# Side-chain swaps in a minibinder against a DUF7768 protein

The starting design was a 63-residue minibinder that laid one strand and one helix against its target, a bacterial DUF7768 domain-containing protein. Nothing here was measured at the bench: both the structures and the outcomes are computed predictions.

Target sequence: MQKLRLKVYICSPYKNNPEENRRKALQYCRKAFEEGYLPIAPHAYFPQFLDETTEREQGLEMALQLLLECQELWVFGPEITEGMRREIEYAKKFGIPIKCFYFKKVDQVKEILKGSGTDEQKH

Starting binder: MKKIKIEIVITLKVSEEEAFKIVKALQKIFEEHGADVIETVIDYDKNGKATKITIKLEVEEEN

Modelled complex:
């Protein structure tokens, strides 16, 4: 290894449109590579060997294990899925810095961290 | 027609809610002046505070 890249976890949608979202995830990986990082994107390849209906929880657990090896969580909105929320909550829990990317106008984008549902019960 | 590329970097330490208010206000101003917002990035520290906002935009120079 002649060059060490910091690892970044790619957090983006998958399930609702797998082929398009896989292609987008690879584009996000390319962006991270061009910025000098090592992209980790389990949702781009875990479905190649895991059954999404019967092994989803094992896949999530392995993905969260990989997230703990990363220096940053990169969130690509505006859509935040349940799987992405779990990754965001995990990063918050373990103090992993989060960077949020928006490629469209954000005038109609919801708050990502607030949308996780943990803070609404404050009365 | 030339396209001018502008990158605006704001260093701060505010809540996510405050960061979104700032971003929305700036985007509205940029759009009212004919700018195309290409990408917005918000960096959050380990405590959930927004520490940097980066807005990349393009403006057509007319003369």
């Amino acid at each position: 290894m002649q060059k060490l890249r910091l690892k970044v976890y790619i957090c983006s949608p998958y399930k609702n449109n797998p082929e398009e979202n896989r292609r987008k995830a690879l584009q996000y990986c390319r962006k991270a590579f061009e910025e000098g990082y090592l992209p980790i994107a389990p949702h781009a390849y875990f479905p190649q060997f895991l059954d999404e209906t019967t092994e989803r929880e094992q896949g999530l657990e392995m993905a969260l294990q990989l997230l703990l090896e990363c220096q940053e969580l990169w969130v690509f909105g505006p859509e935040i899925t349940e799987g992405m929320r779990r990754e965001i909550e995990y990063a918050k829990k373990f103090g992993i810095p989060i960077k949020c990317f928006y490629f469209k106008k954000v005038d109609q984008v919801k708050e990502i961290l607030k949308g996780s549902g943990t803070d609404e019960q404050k009365h | 027609m030339k396209k001018i590329k502008i990158e605006i970097v704001i260093t701060l330490k505010v809540s996510e809610e405050e960061a979104f208010k700032i971003v929305k206000a700036l985007q509205k101003i940029f759009e009212e002046h004919g700018a195309d917002v290409i990408e917005t990035v918000i960096d959050y520290d380990k405590n959930g505070k927004a520490t940097k906002i980066t807005i990349k935009l393009e403006v057509e120079e007319e003369n």

The binder's second strand paired with a target strand, with T40, I42 and Y44 making backbone hydrogen bonds to target Y102, C100 and I98, respectively. Binder V41 and D43 rested against target K99, and binder E39 formed a salt bridge with target K31.

The binder's first helix followed a long target loop. Its E16 hydrogen-bonded to the backbone of target I112, L113 and K114, its F20 lay against target Y102, K110 and E111, and its V23 and Q27 met target V106. Each round was built on the best design so far, called the working design below.

## Round 1: F20E, K24E, Y44F, K46E

These swaps versus the starting design, in predicted binding: advantage to the start. Glutamate at binder position 20 only grazed target Y102 and gave up the ring's contacts with target K110 and E111. Binder E16 also lost hydrogen bonds, so removing the ring may have loosened the helix, though three other swaps came with it.

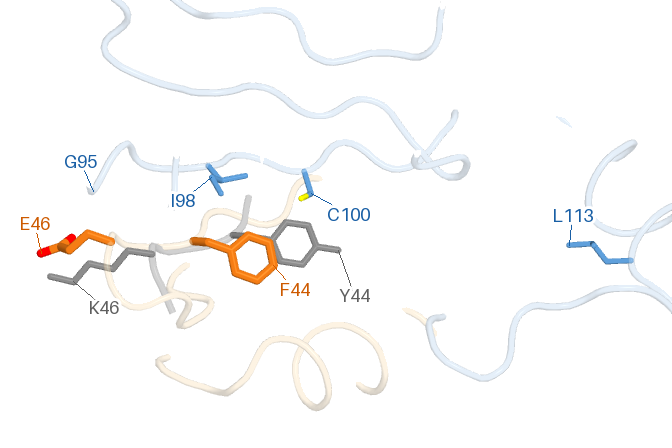
Y44F and K46E near target G95, I98, C100 and L113, with old side chains gray, new ones orange and target residues blue. Here and below, any dashes link polar atoms that lie close in one sampled model; the discussion ignores those that don't recur across predictions.

## Round 2: E16Y, T40L, V41Y, D43Q

In silico, this set sharply lowered affinity for the target. The variant could not be placed reliably, leaving no new contacts to interpret. Tyrosine probably could not reproduce the hydrogen bonds from binder E16 to the target loop, but the strand swaps may also have mattered.

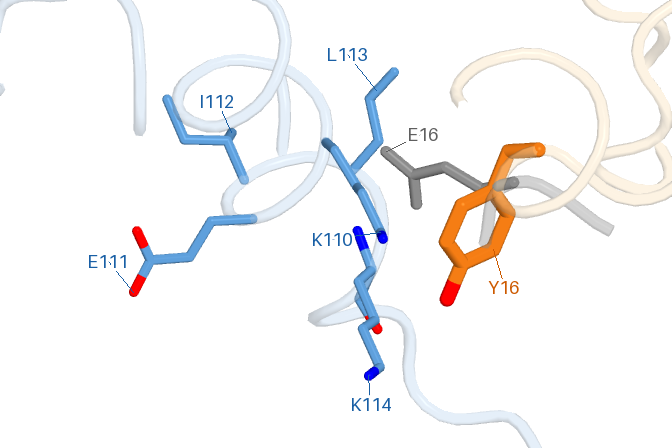
E16Y beside target residues K110 through K114.

## Round 3: E16D, T40I, D43L, Y44F

With these swaps present, modelled binding appeared diminished. Binder D16 merely brushed target L113, where glutamate had hydrogen-bonded to the loop backbone. Aspartate keeps the charge but is one carbon shorter, which suggests that reach mattered. Binder position 40 also switched its backbone partner from target Y102 to F103, and the salt bridge to target K31 disappeared.

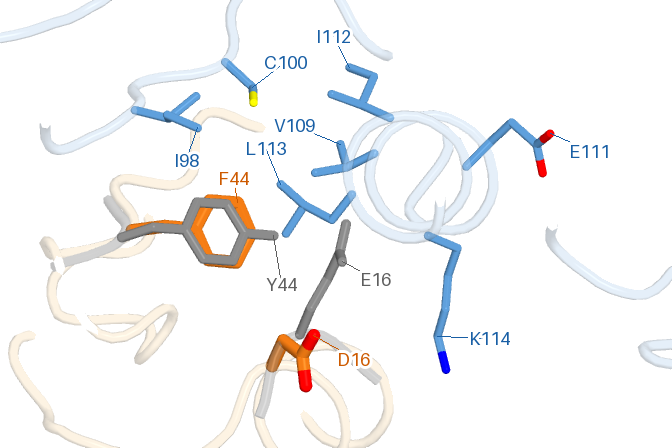
Y44F and E16D with target I98, C100, V109 and E111 through K114.

## Round 4: F20Y

Predicted affinity class for F20Y: improved. The ring still lay against target K110 and E111, but now also touched target V109 and hydrogen-bonded to target Y102 and the backbone of K110 and I112. Tyrosine adds only a hydroxyl, so the likely gain was polar anchoring with the aromatic packing preserved. This variant became the working design.

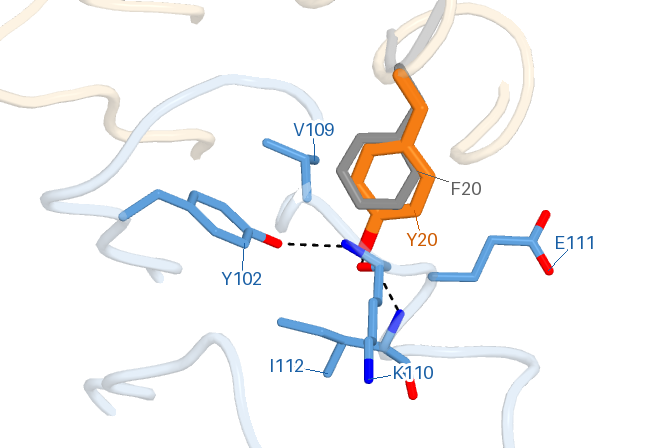
F20Y among target Y102 and V109 through I112.

## Round 5: Y20R, K24Y, T40L, Y44V

Were the binder to take on these swaps, the expected result would be a severe loss of binding. No dependable complex emerged. The set removed the binder rings beside target Y102 and I98, and neither flexible arginine nor small valine seemed likely to fill those spaces as well.

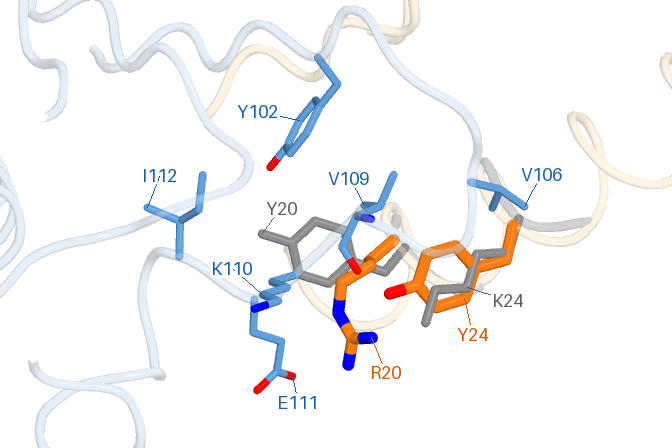
Y20R and K24Y, overlaid on the earlier design's pose, near target Y102, V106 and V109 through I112.

## Round 6: E16L, T40W, I42E, K46S

This set versus the working design: the predicted advantage went to the working design. Binder L16, whose side chain cannot hydrogen-bond, had no lasting target contact, and binder Y20 lost its bonds to target Y102 and K110. Binder W40 and E42 kept their backbone pairing, hinting that the trouble lay along the helix.

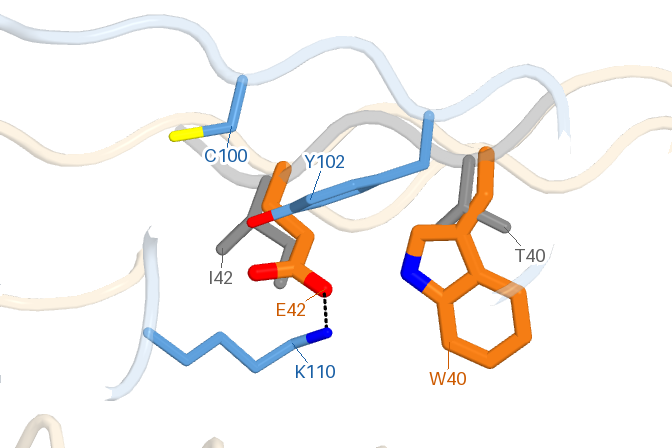
I42E and T40W with target C100, Y102 and K110.

## Round 7: E16Y, T40I, D43V, Y44V

By computation, these swaps cut affinity steeply. The binder's position was too uncertain to assign contacts. Valine and isoleucine generally suit strands, but any such benefit may have been outweighed by losing binder E16's hydrogen bonds and Y44's contact with target I98, C100 and L113.

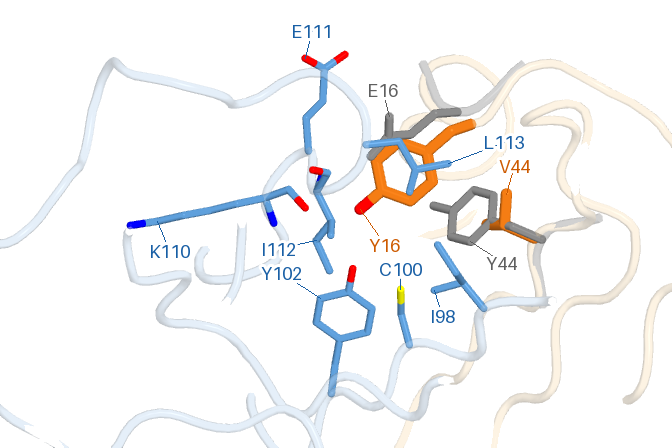
E16Y and Y44V, superimposed on the earlier design's pose, near target I98, C100, Y102 and K110 through L113.

## Round 8: E16D, T40I, V41I, D43L

In the presence of this set, predicted binding appeared greatly diminished. It repeated three swaps from round 3, including the shortened acid at binder position 16, but this time gave no trustworthy placement. The contacts could not explain the larger drop.

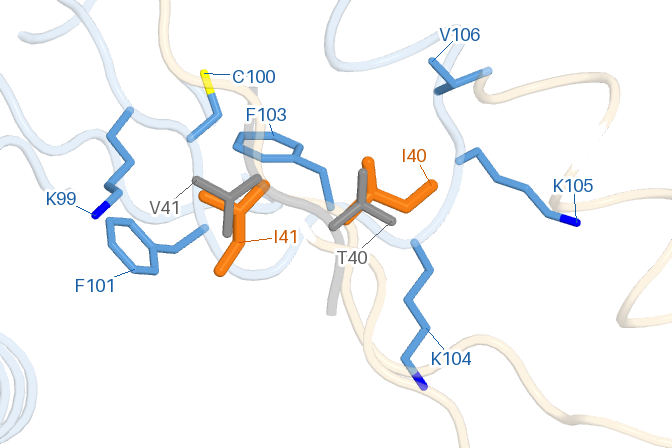
T40I and V41I alongside target K99 through F101 and F103 through V106.

## Round 9: I38E, E39M, Y44F, K46F

Predicted affinity class for this combination: badly compromised. Binder M39 stayed against target F103 but could not keep the salt bridge to target K31. Binder F44 lost side-chain contact with target I98, and binder Y20 lost its bond to target I112. Binder E38 actually gained a backbone bond to target K104, and these mixed changes did not clearly account for so large a loss.

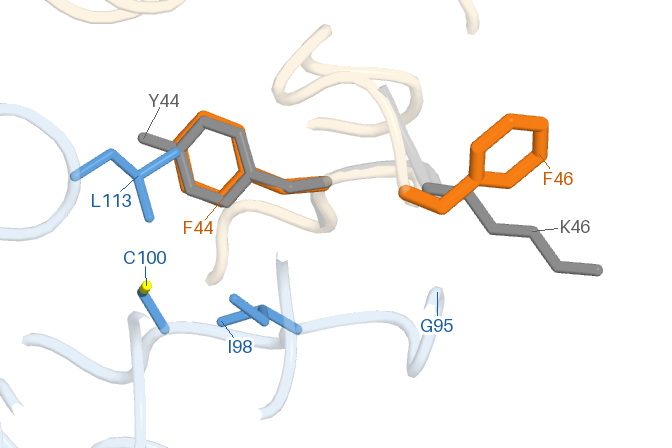
Y44F and K46F near target G95, I98, C100 and L113.

## Round 10: Q27D, E31Q, Y44A, K46R

If the binder took on these swaps, a major loss of binding would be expected. No convincing docked arrangement was found. Alanine removed the ring that had covered target I98, C100 and L113, while aspartate may have been too short to keep binder Q27's hydrogen bond to target V106.

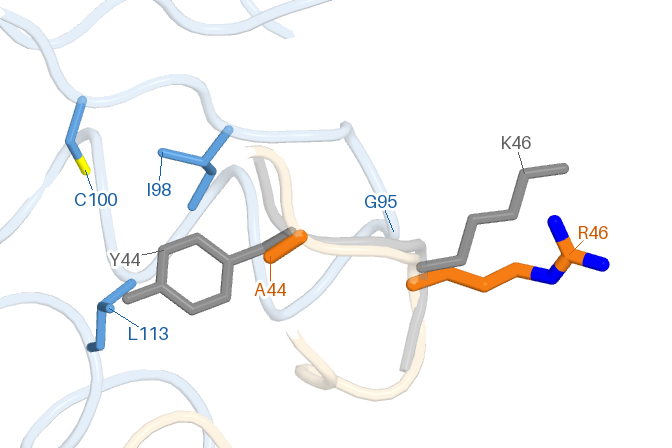
Y44A and K46R beside target G95, I98, C100 and L113.

## Round 11: E16R, E17M, I38V, T40N

These swaps versus the working design, in computed binding: a wide advantage to the working design. The variant had no reliable pose. Arginine at binder position 16 replaced a hydrogen-bond acceptor with a donor, plausibly a poor match for the target loop's backbone NH groups, although its effect was not isolated.

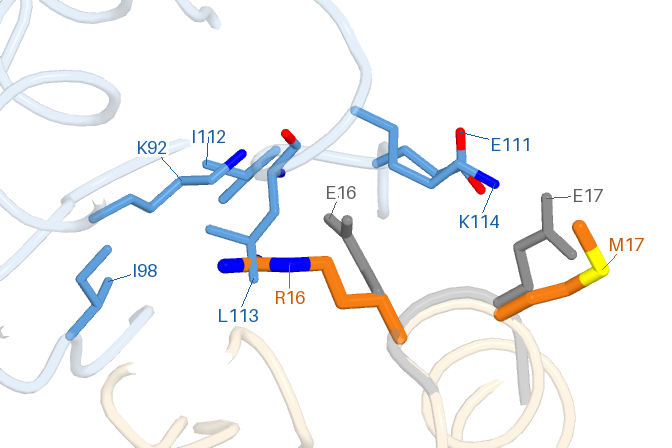
E16R and E17M, mapped onto the earlier design's pose, with target K92, I98 and E111 through K114.

## Round 12: V37I, E39M, Y44F, D45N

In silico, this set raised affinity, and all four swaps were carried forward. Binder I37 reached target K104, where valine had made no stable contact. Binder M39 traded the salt bridge for packing against target K31, and binder F44 retained tyrosine's contacts. On the helix, binder E31 gained a salt bridge to target K105, though Y20 lost its bond to target I112.

E39M and Y44F had also appeared in round 9, so that loss more likely involved I38E, K46F or the particular combination.

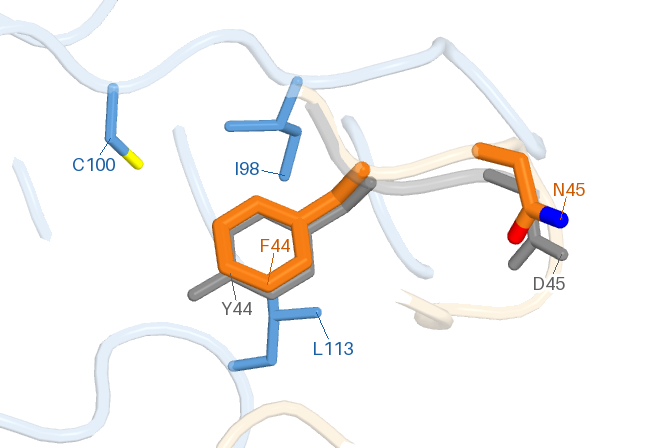
Y44F and D45N with target I98, C100 and L113.

## Round 13: E16I

With E16I alone, modelled binding appeared drastically weakened, and the complex could no longer be predicted with confidence. Binder E16 had nestled against target E111, I112 and L113 while hydrogen-bonding to the loop backbone. Isoleucine offers nonpolar surface but no side-chain acceptor, making this the clearest evidence that the carboxylate anchored the helix.

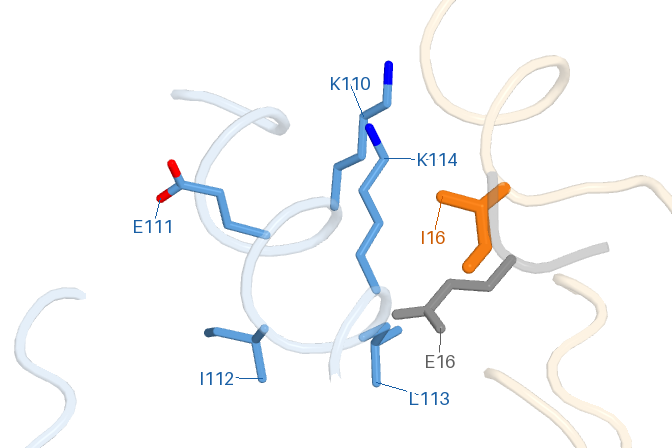
E16I next to target K110 through K114.

## Round 14: K24I, D36E, D43E, K46G

Computed affinity class for this group: improved, and it became the working design. Binder I24 settled against target Q108 and V109, where lysine had only skimmed V109. The longer acid at binder position 36 reached target K104 for a new salt bridge. Binder E43 stayed on target K99, while G46 made only glancing contacts. Added packing and less positive charge near a lysine-rich surface could both have helped.

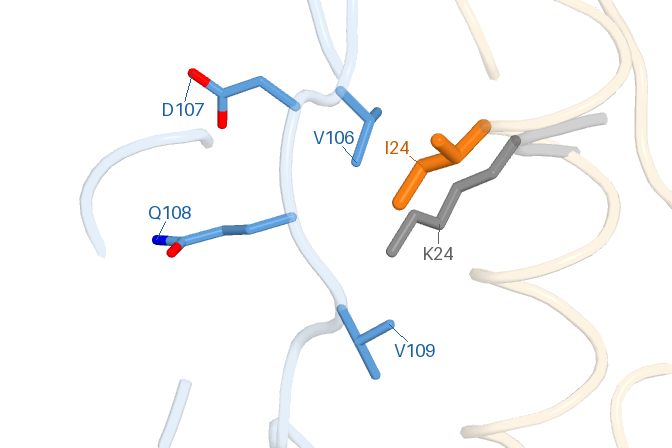
K24I beside target V106 through V109.

## Round 15: S15D, Y20K, E43D, G46K

Were these swaps adopted, the predicted result would be much weaker binding. Binder Y20 had contacted target Y102, V106, V109 and K110; lysine kept only V109 and made no hydrogen bond to Y102. Binder I24 also slipped off target Q108. The missing ring seemed the likeliest cause, though two swaps from round 14 were reversed as well.

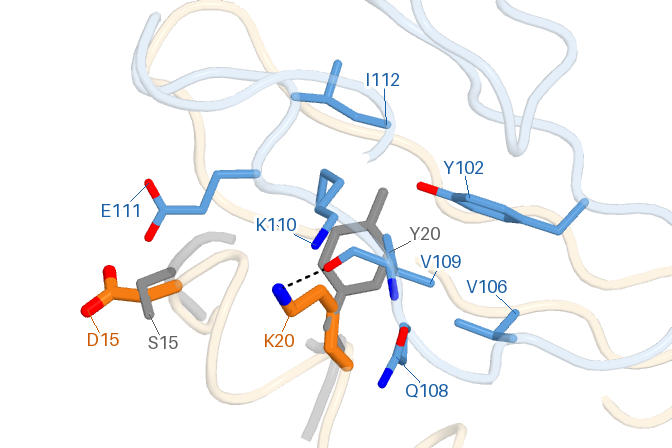
Y20K and S15D with target Y102, V106 and Q108 through I112.

## Round 16: E16L, Y20M, E31D, I38V

This variant versus the working design: predicted binding heavily favored the working design. No credible binding geometry remained. Nonpolar side chains at binder positions 16 and 20 presumably forfeited the hydrogen bonds made there, and shortening binder E31 may have strained its salt bridge to target K105.

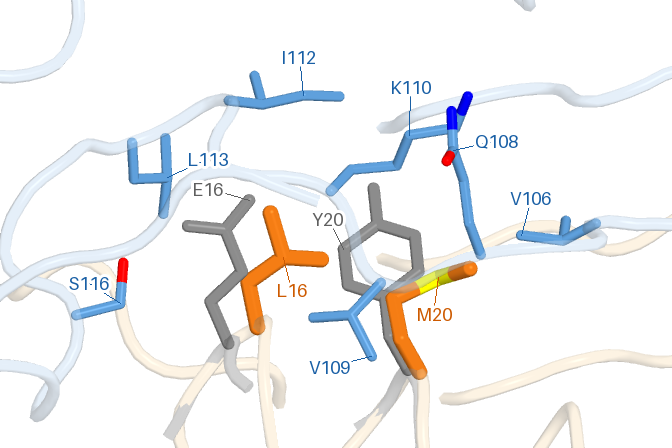
Y20M and E16L, placed on the earlier design's pose, near target V106, Q108 through K110, I112 and L113.

## Round 17: K28D, I38L, N47K, L57I

By computation, these swaps increased affinity, and all four were kept. Binder K28 had lacked a consistent partner, whereas D28 formed a salt bridge with target K105. That charge reversal was the most visible explanation, but it was not tested alone. Binder L38 lost the backbone bond to target K104, and neither K47 nor I57 of the binder held any target contact.

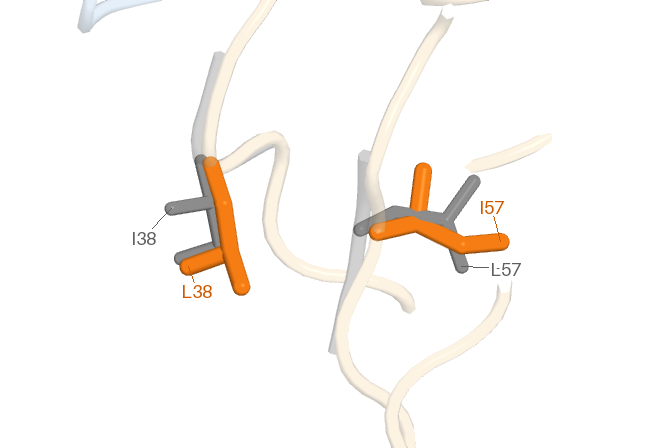
I38L and L57I, with no target residue near enough to be drawn.

## Round 18: E16Y, Q27I, I42V, F44M

In the presence of these swaps, computed binding appeared far weaker. The binder shifted, with Y16 and I27 making none of the former hydrogen bonds to target I112, L113 and V106. Binder V23 and I24 lost their loop contacts too, and M44 no longer touched target C100. The backbone bonds at binder positions 42 and 44 survived, suggesting that strand pairing could not compensate for a loosened helix.

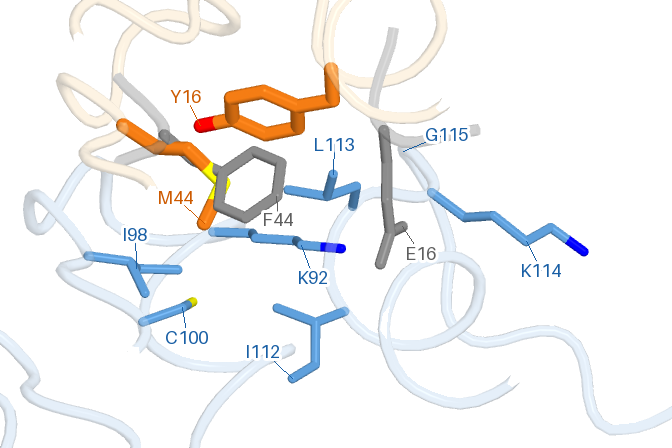
F44M and E16Y near target I98, C100 and I112 through G115.

## Round 19: Y20E, I37V, E43D, G46K

Predicted affinity class for this set: severely compromised. Of tyrosine's partners, binder E20 retained only target V109, while binder V23 and I24 came away from the loop. This echoed round 15 with the opposite charge, which points toward the missing ring, although both rounds also shared E43D and G46K.

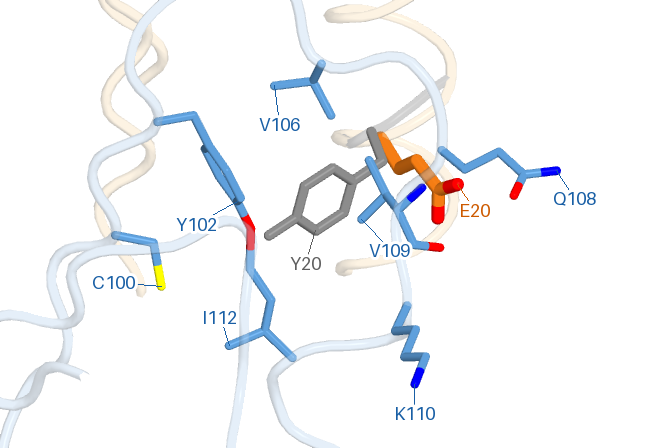
Y20E with target Y102, V106, Q108 through K110 and I112.

## The final design

The best design was the one from round 17, with a confidently modelled interface and far better predicted binding than the start. It carried F20Y, K24I, K28D, D36E, V37I, I38L, E39M, D43E, Y44F, D45N, K46G, N47K and L57I.

Final binder: MKKIKIEIVITLKVSEEEAYKIVIALQDIFEEHGAEILMTVIEFNGKGKATKITIKIEVEEEN

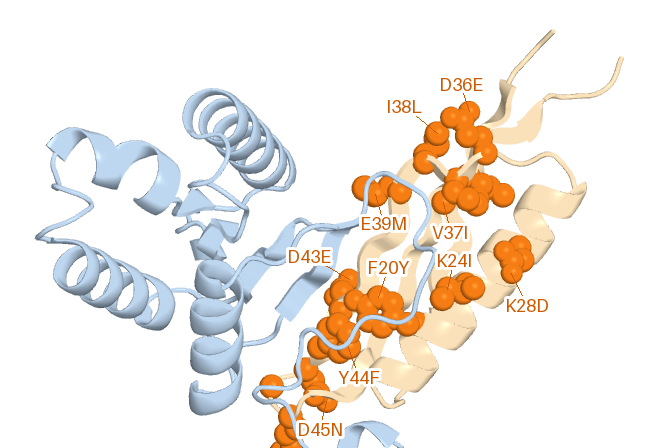
The whole final complex, with the target pale blue, the binder pale orange and side chains that differ from the start as orange spheres.

## What this target wants from a binder

The predictions favor two anchors on the binder helix: glutamate at 16, long enough to hydrogen-bond to the backbone of target I112 and L113, and tyrosine at 20, lying against the loop while bonding to target Y102. Only these two preferences were supported by single swaps. The grouped results also favor keeping binder V23 and Q27 against target V106, placing isoleucine at 24 against target Q108 and V109, and offering acids at 28 and 31 to target K105.

Along the binder strand, the predictions favor intact backbone pairing at 40, 42 and 44, with V41 against target K99 and F101 and M39 against target F103. An aromatic ring at binder position 44, either phenylalanine or tyrosine, suited the hydrophobic patch of target I98, C100 and L113.

The main things to avoid, by these predictions, are replacing binder E16, even with aspartate, and removing the ring at 20. Nonaromatic residues at 44 and replacements for T40 also appeared only in losing designs, but always alongside other suspect swaps, so those warnings are less certain.